# Designing a nanobody against Immunity protein 8

The target is Immunity protein 8 of a polymorphic toxin system from Actinomycetes.

Target sequence: MRAALRETYSLDDDVEIDAYTPADPTNDGVRVRLMIGPADGPGEESFDVLVCTPAWLSDSVAEHGPQLGRHLLVVETLDLAGAVAFLREHVESLEAPDWHGLAAQLARVGHWEFEDYTP

Starting nanobody, numbered sequentially: EVQLLESGGGEVQPGGSLRLSCAASGFIFRRQWTSWYRQAPGKQREWVSVIFSGGSTFYAESVKGRFTISRDNAKNTLYLQMSSLRAEDTAVYYCAKEPTFGELLDRDNTTYWGQGTLVTVKP

Folding the sequences together gives this model.
């Protein structure tokens, strides 16, 4: 079973991915929601990724102290469309026997919607 | 500006039903996680149910099988259908827009709350 990236959008504003323009491309961070489902079937679940630059991370840690670094895509400059193209290629290359196994791999890439809602 | 306005609360007998509504504005409703919480007198606010951006749902064990969360993306409205109501369901019910990121982004990721609607289940 393979994944399909169905939709991607910013969680920080309503600007479309292709229209996003950072004020400083070397110091920026954007939360994106990846809507991913089975390539051969219906349904989709969300996996959230922070796309950010090293300068943005440095500023965040300086302001807030130590942070656990999960679900990051670190890029030298924030080309959001390019970052999403990288994420699409990566997530669509994954394979598993079923959706549960595939979602477990995807949860390493992004914050899975069920991560904090287990029985 | 994010705005959430609950309605549909009231008094009901044990075993009765109510449907709560939440009118949302100031964000793209279908793209966000939205949820219901409740706060009984003298208790902390507790989570009740969530609907995710893809339409998947999850429930607190105490309400599973009795409450149904749903939404109408065309009307930007979240619903909670409550049935088999019990005295312990008496609370102010809140609609919320959830923060969705893990640890690194928690500083800028805030839960937005409505004003709440009171549900009273008579003894």
């Amino acid at each position: 079973m393979r994944a399909a990236l169905r939709e991607t959008y910013s969680l920080d504003d309503d600007v479309e991915i292709d229209a996003y323009t950072p004020a400083d491309p070397t110091n920026d961070g954007v939360r994106v929601r990846l809507m991913i489902g089975p390539a051969d079937g219906p349904g989709e679940e969300s996996f959230d990724v922070l796309v950010c630059t090293p300068a943005w991370l440095s500023d965040s840690v300086a302001e807030h102290g130590p942070q656990l670094g999960r679900h990051l895509l670190v890029v030298e400059t924030l080309d959001l469309a390019g970052a999403v193209a990288f994420l699409r290629e990566h997530v669509e290359s994954l394979e598993a026997p079923d959706w549960h196994g595939l979602a477990a791999q995807l949860a390493r890439v992004g914050h899975w919607e069920f991560e904090d809602y287990t029985p | 500006e994010v705005q959430l306005l609950e309605s549909g609360g009231g008094e009901v007998q044990p075993g009765g039903s109510l449907r709560l509504s939440c009118a949302a504005s100031g964000f793209i409703f279908r793209r966000q996680w939205t949820s219901w919480y409740r706060q009984a007198p003298g208790k902390q606010r507790e989570w009740v149910s969530v609907i995710f951006s893809g339409g998947s749902t999850f429930y607190a064990e105490s309400v599973k099988g009795r409450f149904t969360i749903s939404r109408d993306n065309a009307k930007n409205t979240l619903y909670l259908q409550m049935s088999s109501l019990r005295a312990e369901d008496t609370a102010v019910y809140y609609c919320a827009k959830e923060p969705t990121f893990g640890e690194l982004l928690d500083r800028d990721n805030t839960t937005y709350w409505g004003q709440g609607t009171l549900v009273t289940v008579k003894p």

Every structure and every effect on binding described here is computed, not measured.

## CDR2 and CDR3

What does R107D do to the starting template, where the binder's R107 lies against target W56 and H64 and hydrogen-bonds to that histidine?

Prediction: The candidate ranks lower. Its placement is uncertain, but aspartate may be too short to reach these rings, and it reverses the charge facing an acidic target.

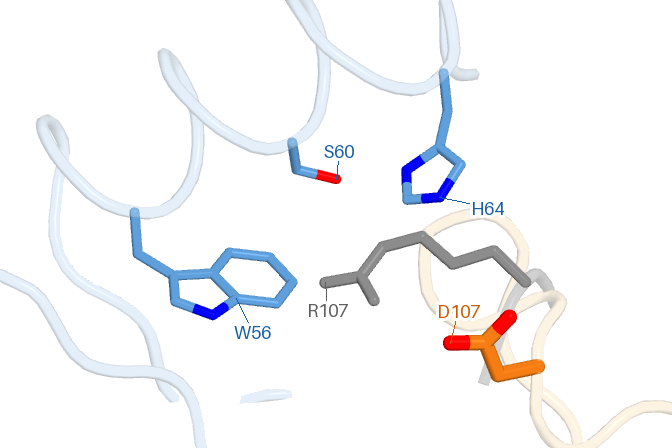
R107D near target W56, S60 and H64, with the old side chain gray, the new one orange and target residues blue. Here and below, any dashes link polar atoms that lie close in one sampled model; the description keeps to bonds found in a majority of the models.

How does S53F+F101Y fare? Binder S53 hydrogen-bonds to target Y9 and touches M35, while binder F101 only grazes target D48.

Prediction: It is expected to be a much weaker binder, and no reliable complex emerges. Phenylalanine cannot make serine's hydrogen bond and may crowd the site, though either mutation could be responsible.

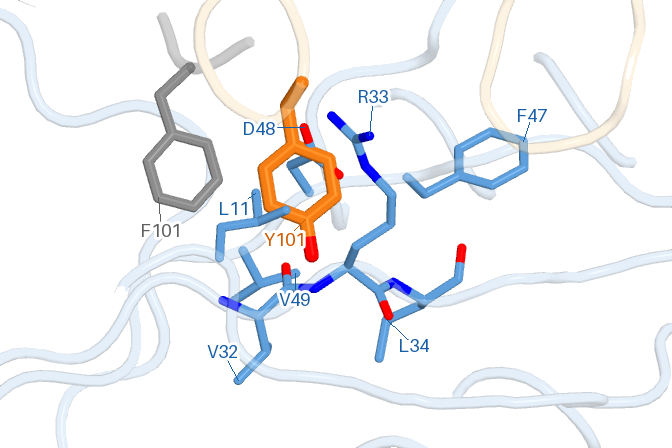
F101Y overlaid on the template's pose, among target L11, R33, F47 and D48.

What about a small residue at position 53? V50T+S53A removes the hydroxyl that bonds to target Y9 and changes a valine resting on target Y117.

Prediction: Predicted affinity decreases. The new contacts are unresolved; the missing hydroxyl or a more polar neighbor for target Y117 could explain the drop.

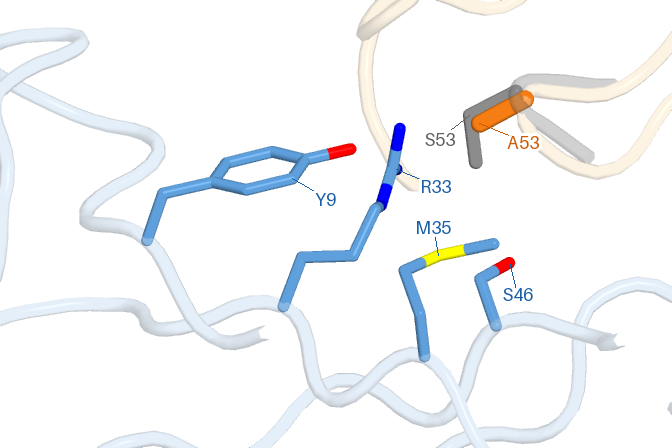
S53A beside target Y9, R33, M35 and S46.

Are the hydrophobic swaps F101L+L105I tolerated? Binder F101 brushes target D48, and binder L105 sits against target R31 and L50.

Prediction: The pair is predicted to be deleterious. With no dependable pose, one can only suggest that shape matters here as well as hydrophobicity.

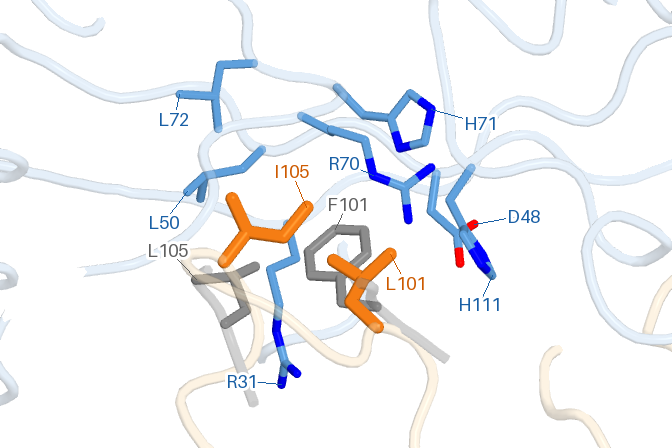
F101L+L105I near target R31, D48, L50 and H111.

What happens with F52L+L105G? The binder's F52 ring meets target E113, F114 and Y117, while its L105 contacts target R31 and L50.

Prediction: Predicted binding is far weaker. The arrangement is uncertain, but both mutations remove nonpolar surface, which probably costs packing.

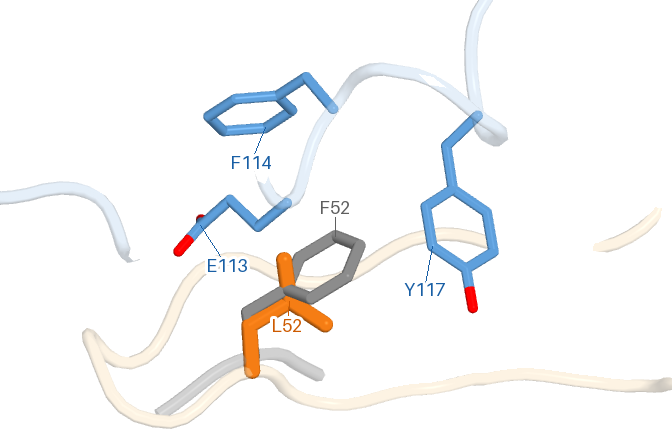
F52L against target E113, F114 and Y117.

## CDR1 and its neighboring loops

Can R31W+R107S stand in for two binder arginines? R31 forms a salt bridge with target E16, leans on target Y9 and makes backbone hydrogen bonds to target Y9 and R33. Binder R107 contacts target W56 and H64.

Prediction: This candidate ranks far lower and cannot be placed reliably. Neither replacement is charged, so losing attraction to the acidic target is a plausible cause.

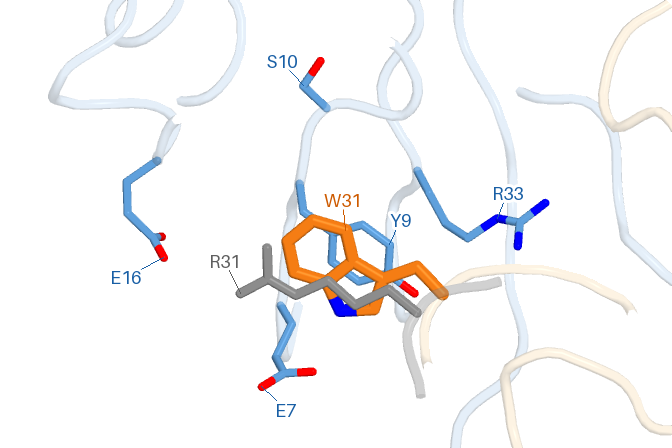
R31W near target E7, Y9, E16 and R33.

What if S53D+T100K adds charges? Binder S53 contacts target Y9 and M35, and binder T100 lies just within reach of target L11, R33 and D48.

Prediction: Predicted affinity decreases sharply. No trustworthy structure shows why, though partly burying either charge could be costly.

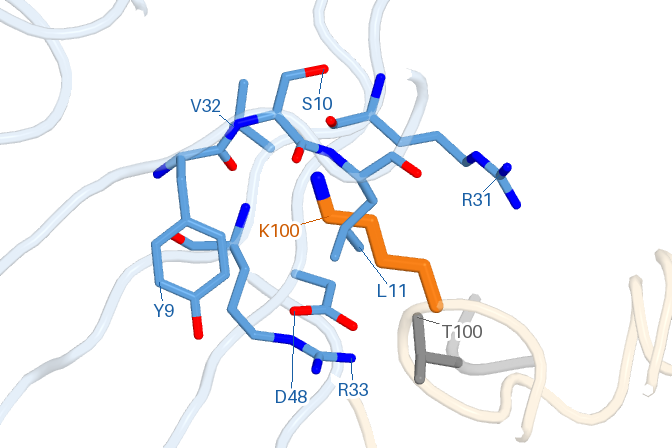
T100K overlaid on the template's pose, near target L11, R31, R33 and D48.

How does I28L+R107L compare? The binder's isoleucine touches target D14, and its arginine lies along target W56 and H64.

Prediction: A much weaker binder is expected, with its position unresolved. Leucine lacks arginine's reach and hydrogen-bonding group, which may matter, but I28L could contribute too.

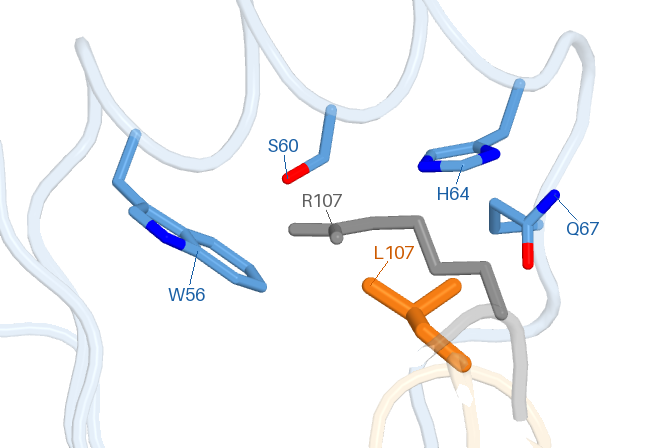
R107L near target W56, S60, H64 and Q67.

What does F52L do alone, replacing the ring that meets target E113, F114 and Y117?

Prediction: It is predicted to be strongly deleterious, even without L105G. Although the pose is uncertain, this aromatic patch of the target seems to need a broad, flat partner.

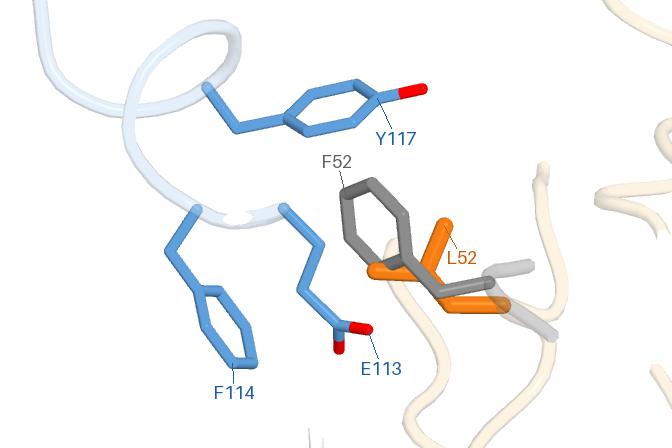
F52L on its own beside target E113, F114 and Y117.

Can I28R+R31Y relocate a positive charge within CDR1? Binder I28 touches target D14, and binder R31 engages target Y9, E16 and R33.

Prediction: The pair ranks far lower, without a convincing complex. As with R31W, the salt bridge to target E16 is no longer possible from position 31, and an arginine at 28 apparently does not compensate.

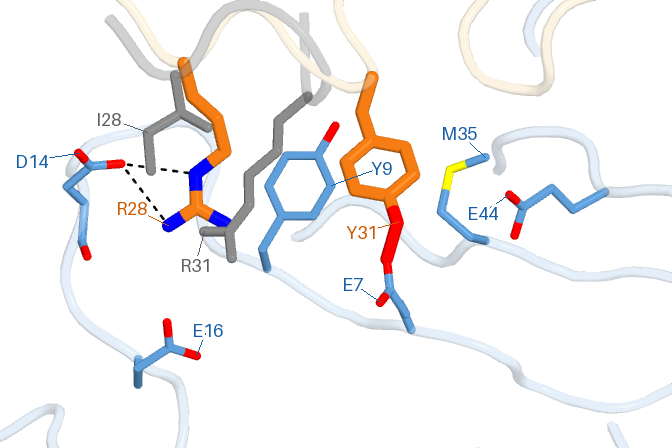
I28R+R31Y near target E7, Y9, D14 and E16.

## The target's tail and central strands

What follows from F58G, which removes a binder ring lying on target Y117, T118 and P119?

Prediction: Predicted binding is stronger, and this candidate becomes the template. G58 makes no lasting contact, but binder W33 and E98 now engage target Y117, by packing and a hydrogen bond respectively. Binder W47 reaches target P119, while binder E103 loses its packing with target L68. Removing the ring may let the target's tail settle closer to the nanobody.

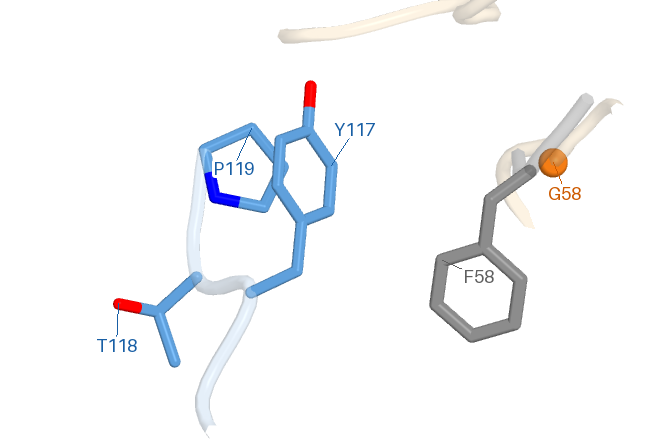
F58G beside target Y117, T118 and P119.

How does Q32R+T100P perform? Binder Q32 skims target L11 and R33, and binder T100 now rests on that same leucine.

Prediction: Predicted affinity increases, and both mutations join the template. Binder R32 lies against target L11 and hydrogen-bonds to its backbone, while P100 touches target L11 and R31. Elsewhere, binder S53 and L104 gain contacts with target R33 and W56 respectively. Arginine's reach and proline's stiffness could each help enclose the leucine.

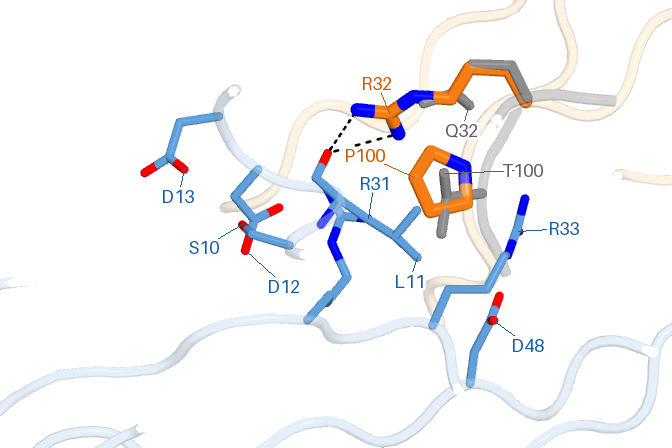
Q32R+T100P around target L11, D12, R31 and R33.

What about S56R+T57L? Binder S56 hydrogen-bonds to target E113 and contacts F114, which binder T57 scarcely reaches.

Prediction: The candidate is expected to be a weaker binder. R56 gains a salt bridge with target E45 and still touches F114, while L57 finds no stable partner. However, binder F52 loses target F114, and hydrogen bonds to target R31 and R33 disappear. These losses may outweigh the new charge pair.

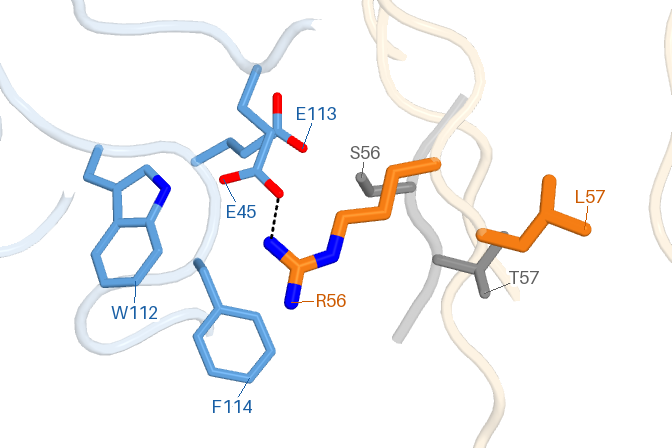
S56R+T57L near target E45, W112, E113 and F114.

What comes of shrinking two aromatics with W33H+F101G? Binder W33 contacts target R33 and E113 and hydrogen-bonds to S46. Binder F101 now lies against target D48 and H111, with a backbone hydrogen bond to target R31.

Prediction: The pair is predicted to be beneficial and is carried forward. H33 hydrogen-bonds to target R33 and S46, and G101 makes a backbone hydrogen bond to target D48, although binder S53 and S56 lose some contacts. This polar surface may prefer smaller residues, but neither mutation is tested alone.

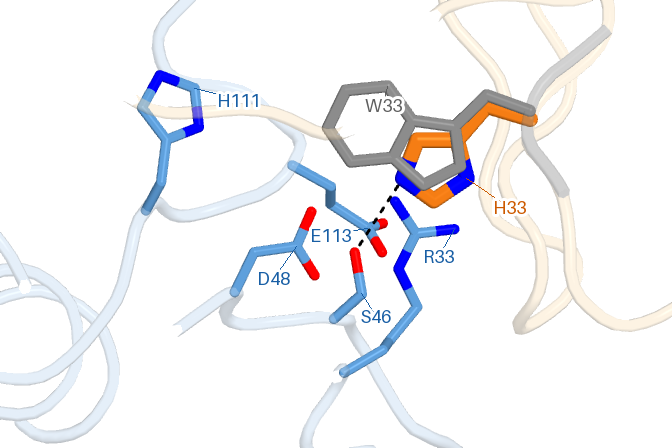
W33H among target R33, S46, D48, H111 and E113.

## The flanks of the interface

Do the polar replacements F52Q+L105T suit this template? Binder F52 still meets target E113, F114 and Y117, and binder L105 now touches target Q67.

Prediction: Predicted binding is much weaker. T105 makes a backbone hydrogen bond to target Q67, but Q52 retains only target E113, and binder V50 loses target Y117. Together with F52L, this points to lost aromatic packing.

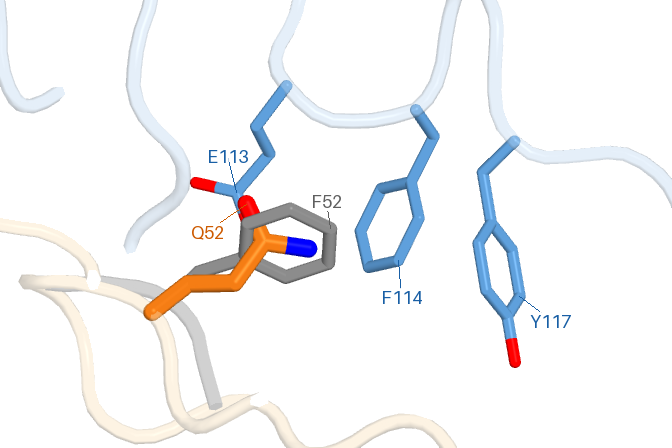
F52Q beside target E113, F114 and Y117.

Where does E98D+R107H land? Binder E98 now only brushes target Y117. Binder R107 has a salt bridge to target D12, a hydrogen bond to the target's G29 backbone, and packing with target W56 and the like-charged R31.

Prediction: The pair is predicted to be neutral, and the template stays. D98 has no persistent contact, and H107 keeps only target W56. Binder P100 and G101 lose contacts too. New packing from binder L104 and L105 on target D48, V49 and L50, plus relief of charge repulsion, may offset these losses.

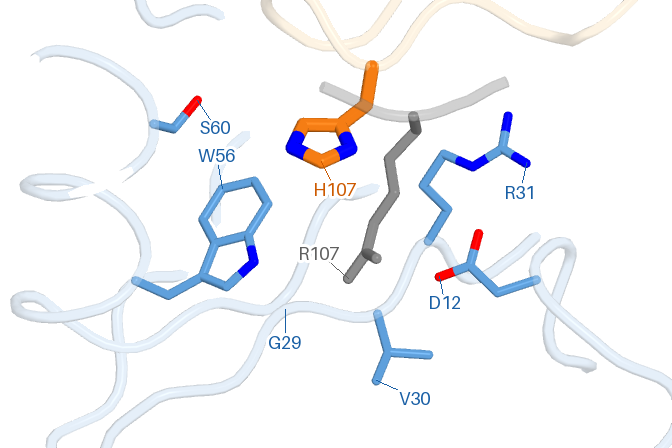
R107H near target D12, G29, R31 and W56.

What is the effect of R31V+D108Y? Besides contacting target Y9 and R33, binder R31 now forms salt bridges with target E7 and E16. Binder D108 makes a backbone hydrogen bond to the target's own R31.

Prediction: The candidate ranks far lower. V31 keeps contact with target Y9 and R33, and Y108 packs and hydrogen-bonds with target D12. The missing salt bridges are the likeliest cause, consistent with the other uncharged replacements at position 31.

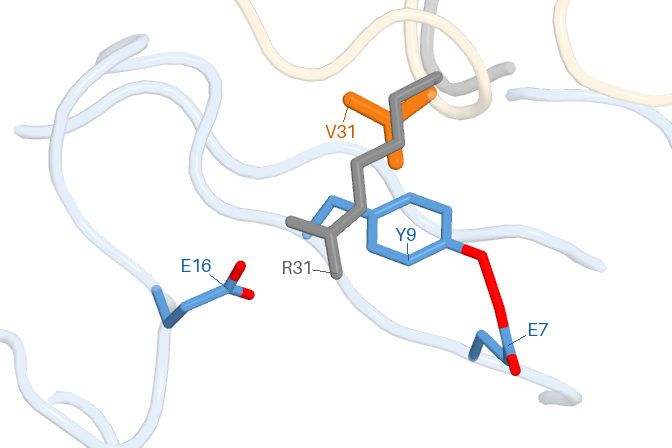
R31V beside target E7, Y9 and E16.

## The whole interface

The best design is Q32R+W33H+F58G+T100P+F101G. It ranks far higher than the start, and its interface is predicted with confidence.

Final sequence: EVQLLESGGGEVQPGGSLRLSCAASGFIFRRRHTSWYRQAPGKQREWVSVIFSGGSTGYAESVKGRFTISRDNAKNTLYLQMSSLRAEDTAVYYCAKEPPGGELLDRDNTTYWGQGTLVTVKP

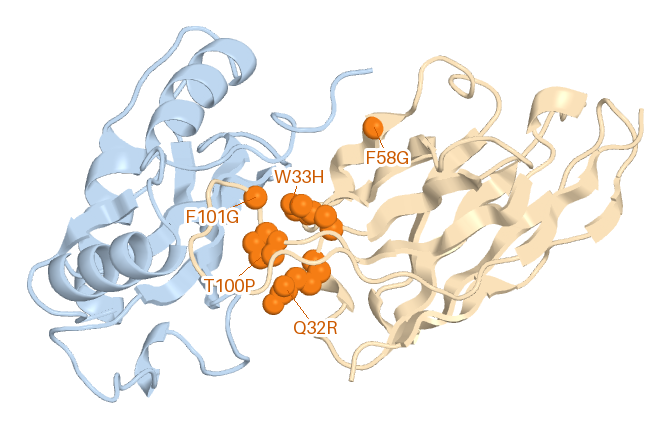
The final complex, with the target pale blue, the binder pale orange and mutated side chains as orange spheres.

The predictions favor an aromatic ring at binder position 52 against target F114 and Y117, with binder W47 and V50 also meeting that tyrosine. They appear to favor arginine at binder position 31, facing target E7 and E16, although it is only ever replaced alongside another mutation. Binder R107 suits the region around target D12 and W56, where histidine is also tolerated together with E98D.

Around these anchors, the predictions favor glycine at binder position 58, the R32 and P100 pair around target L11, and the compact H33 and G101 pair near target R33, S46 and D48. They argue against removing the ring at 52, dropping the charge at 31 or putting aspartate at 107. On the less direct evidence of paired mutations, the binder's small S53 and S56 are also best left alone.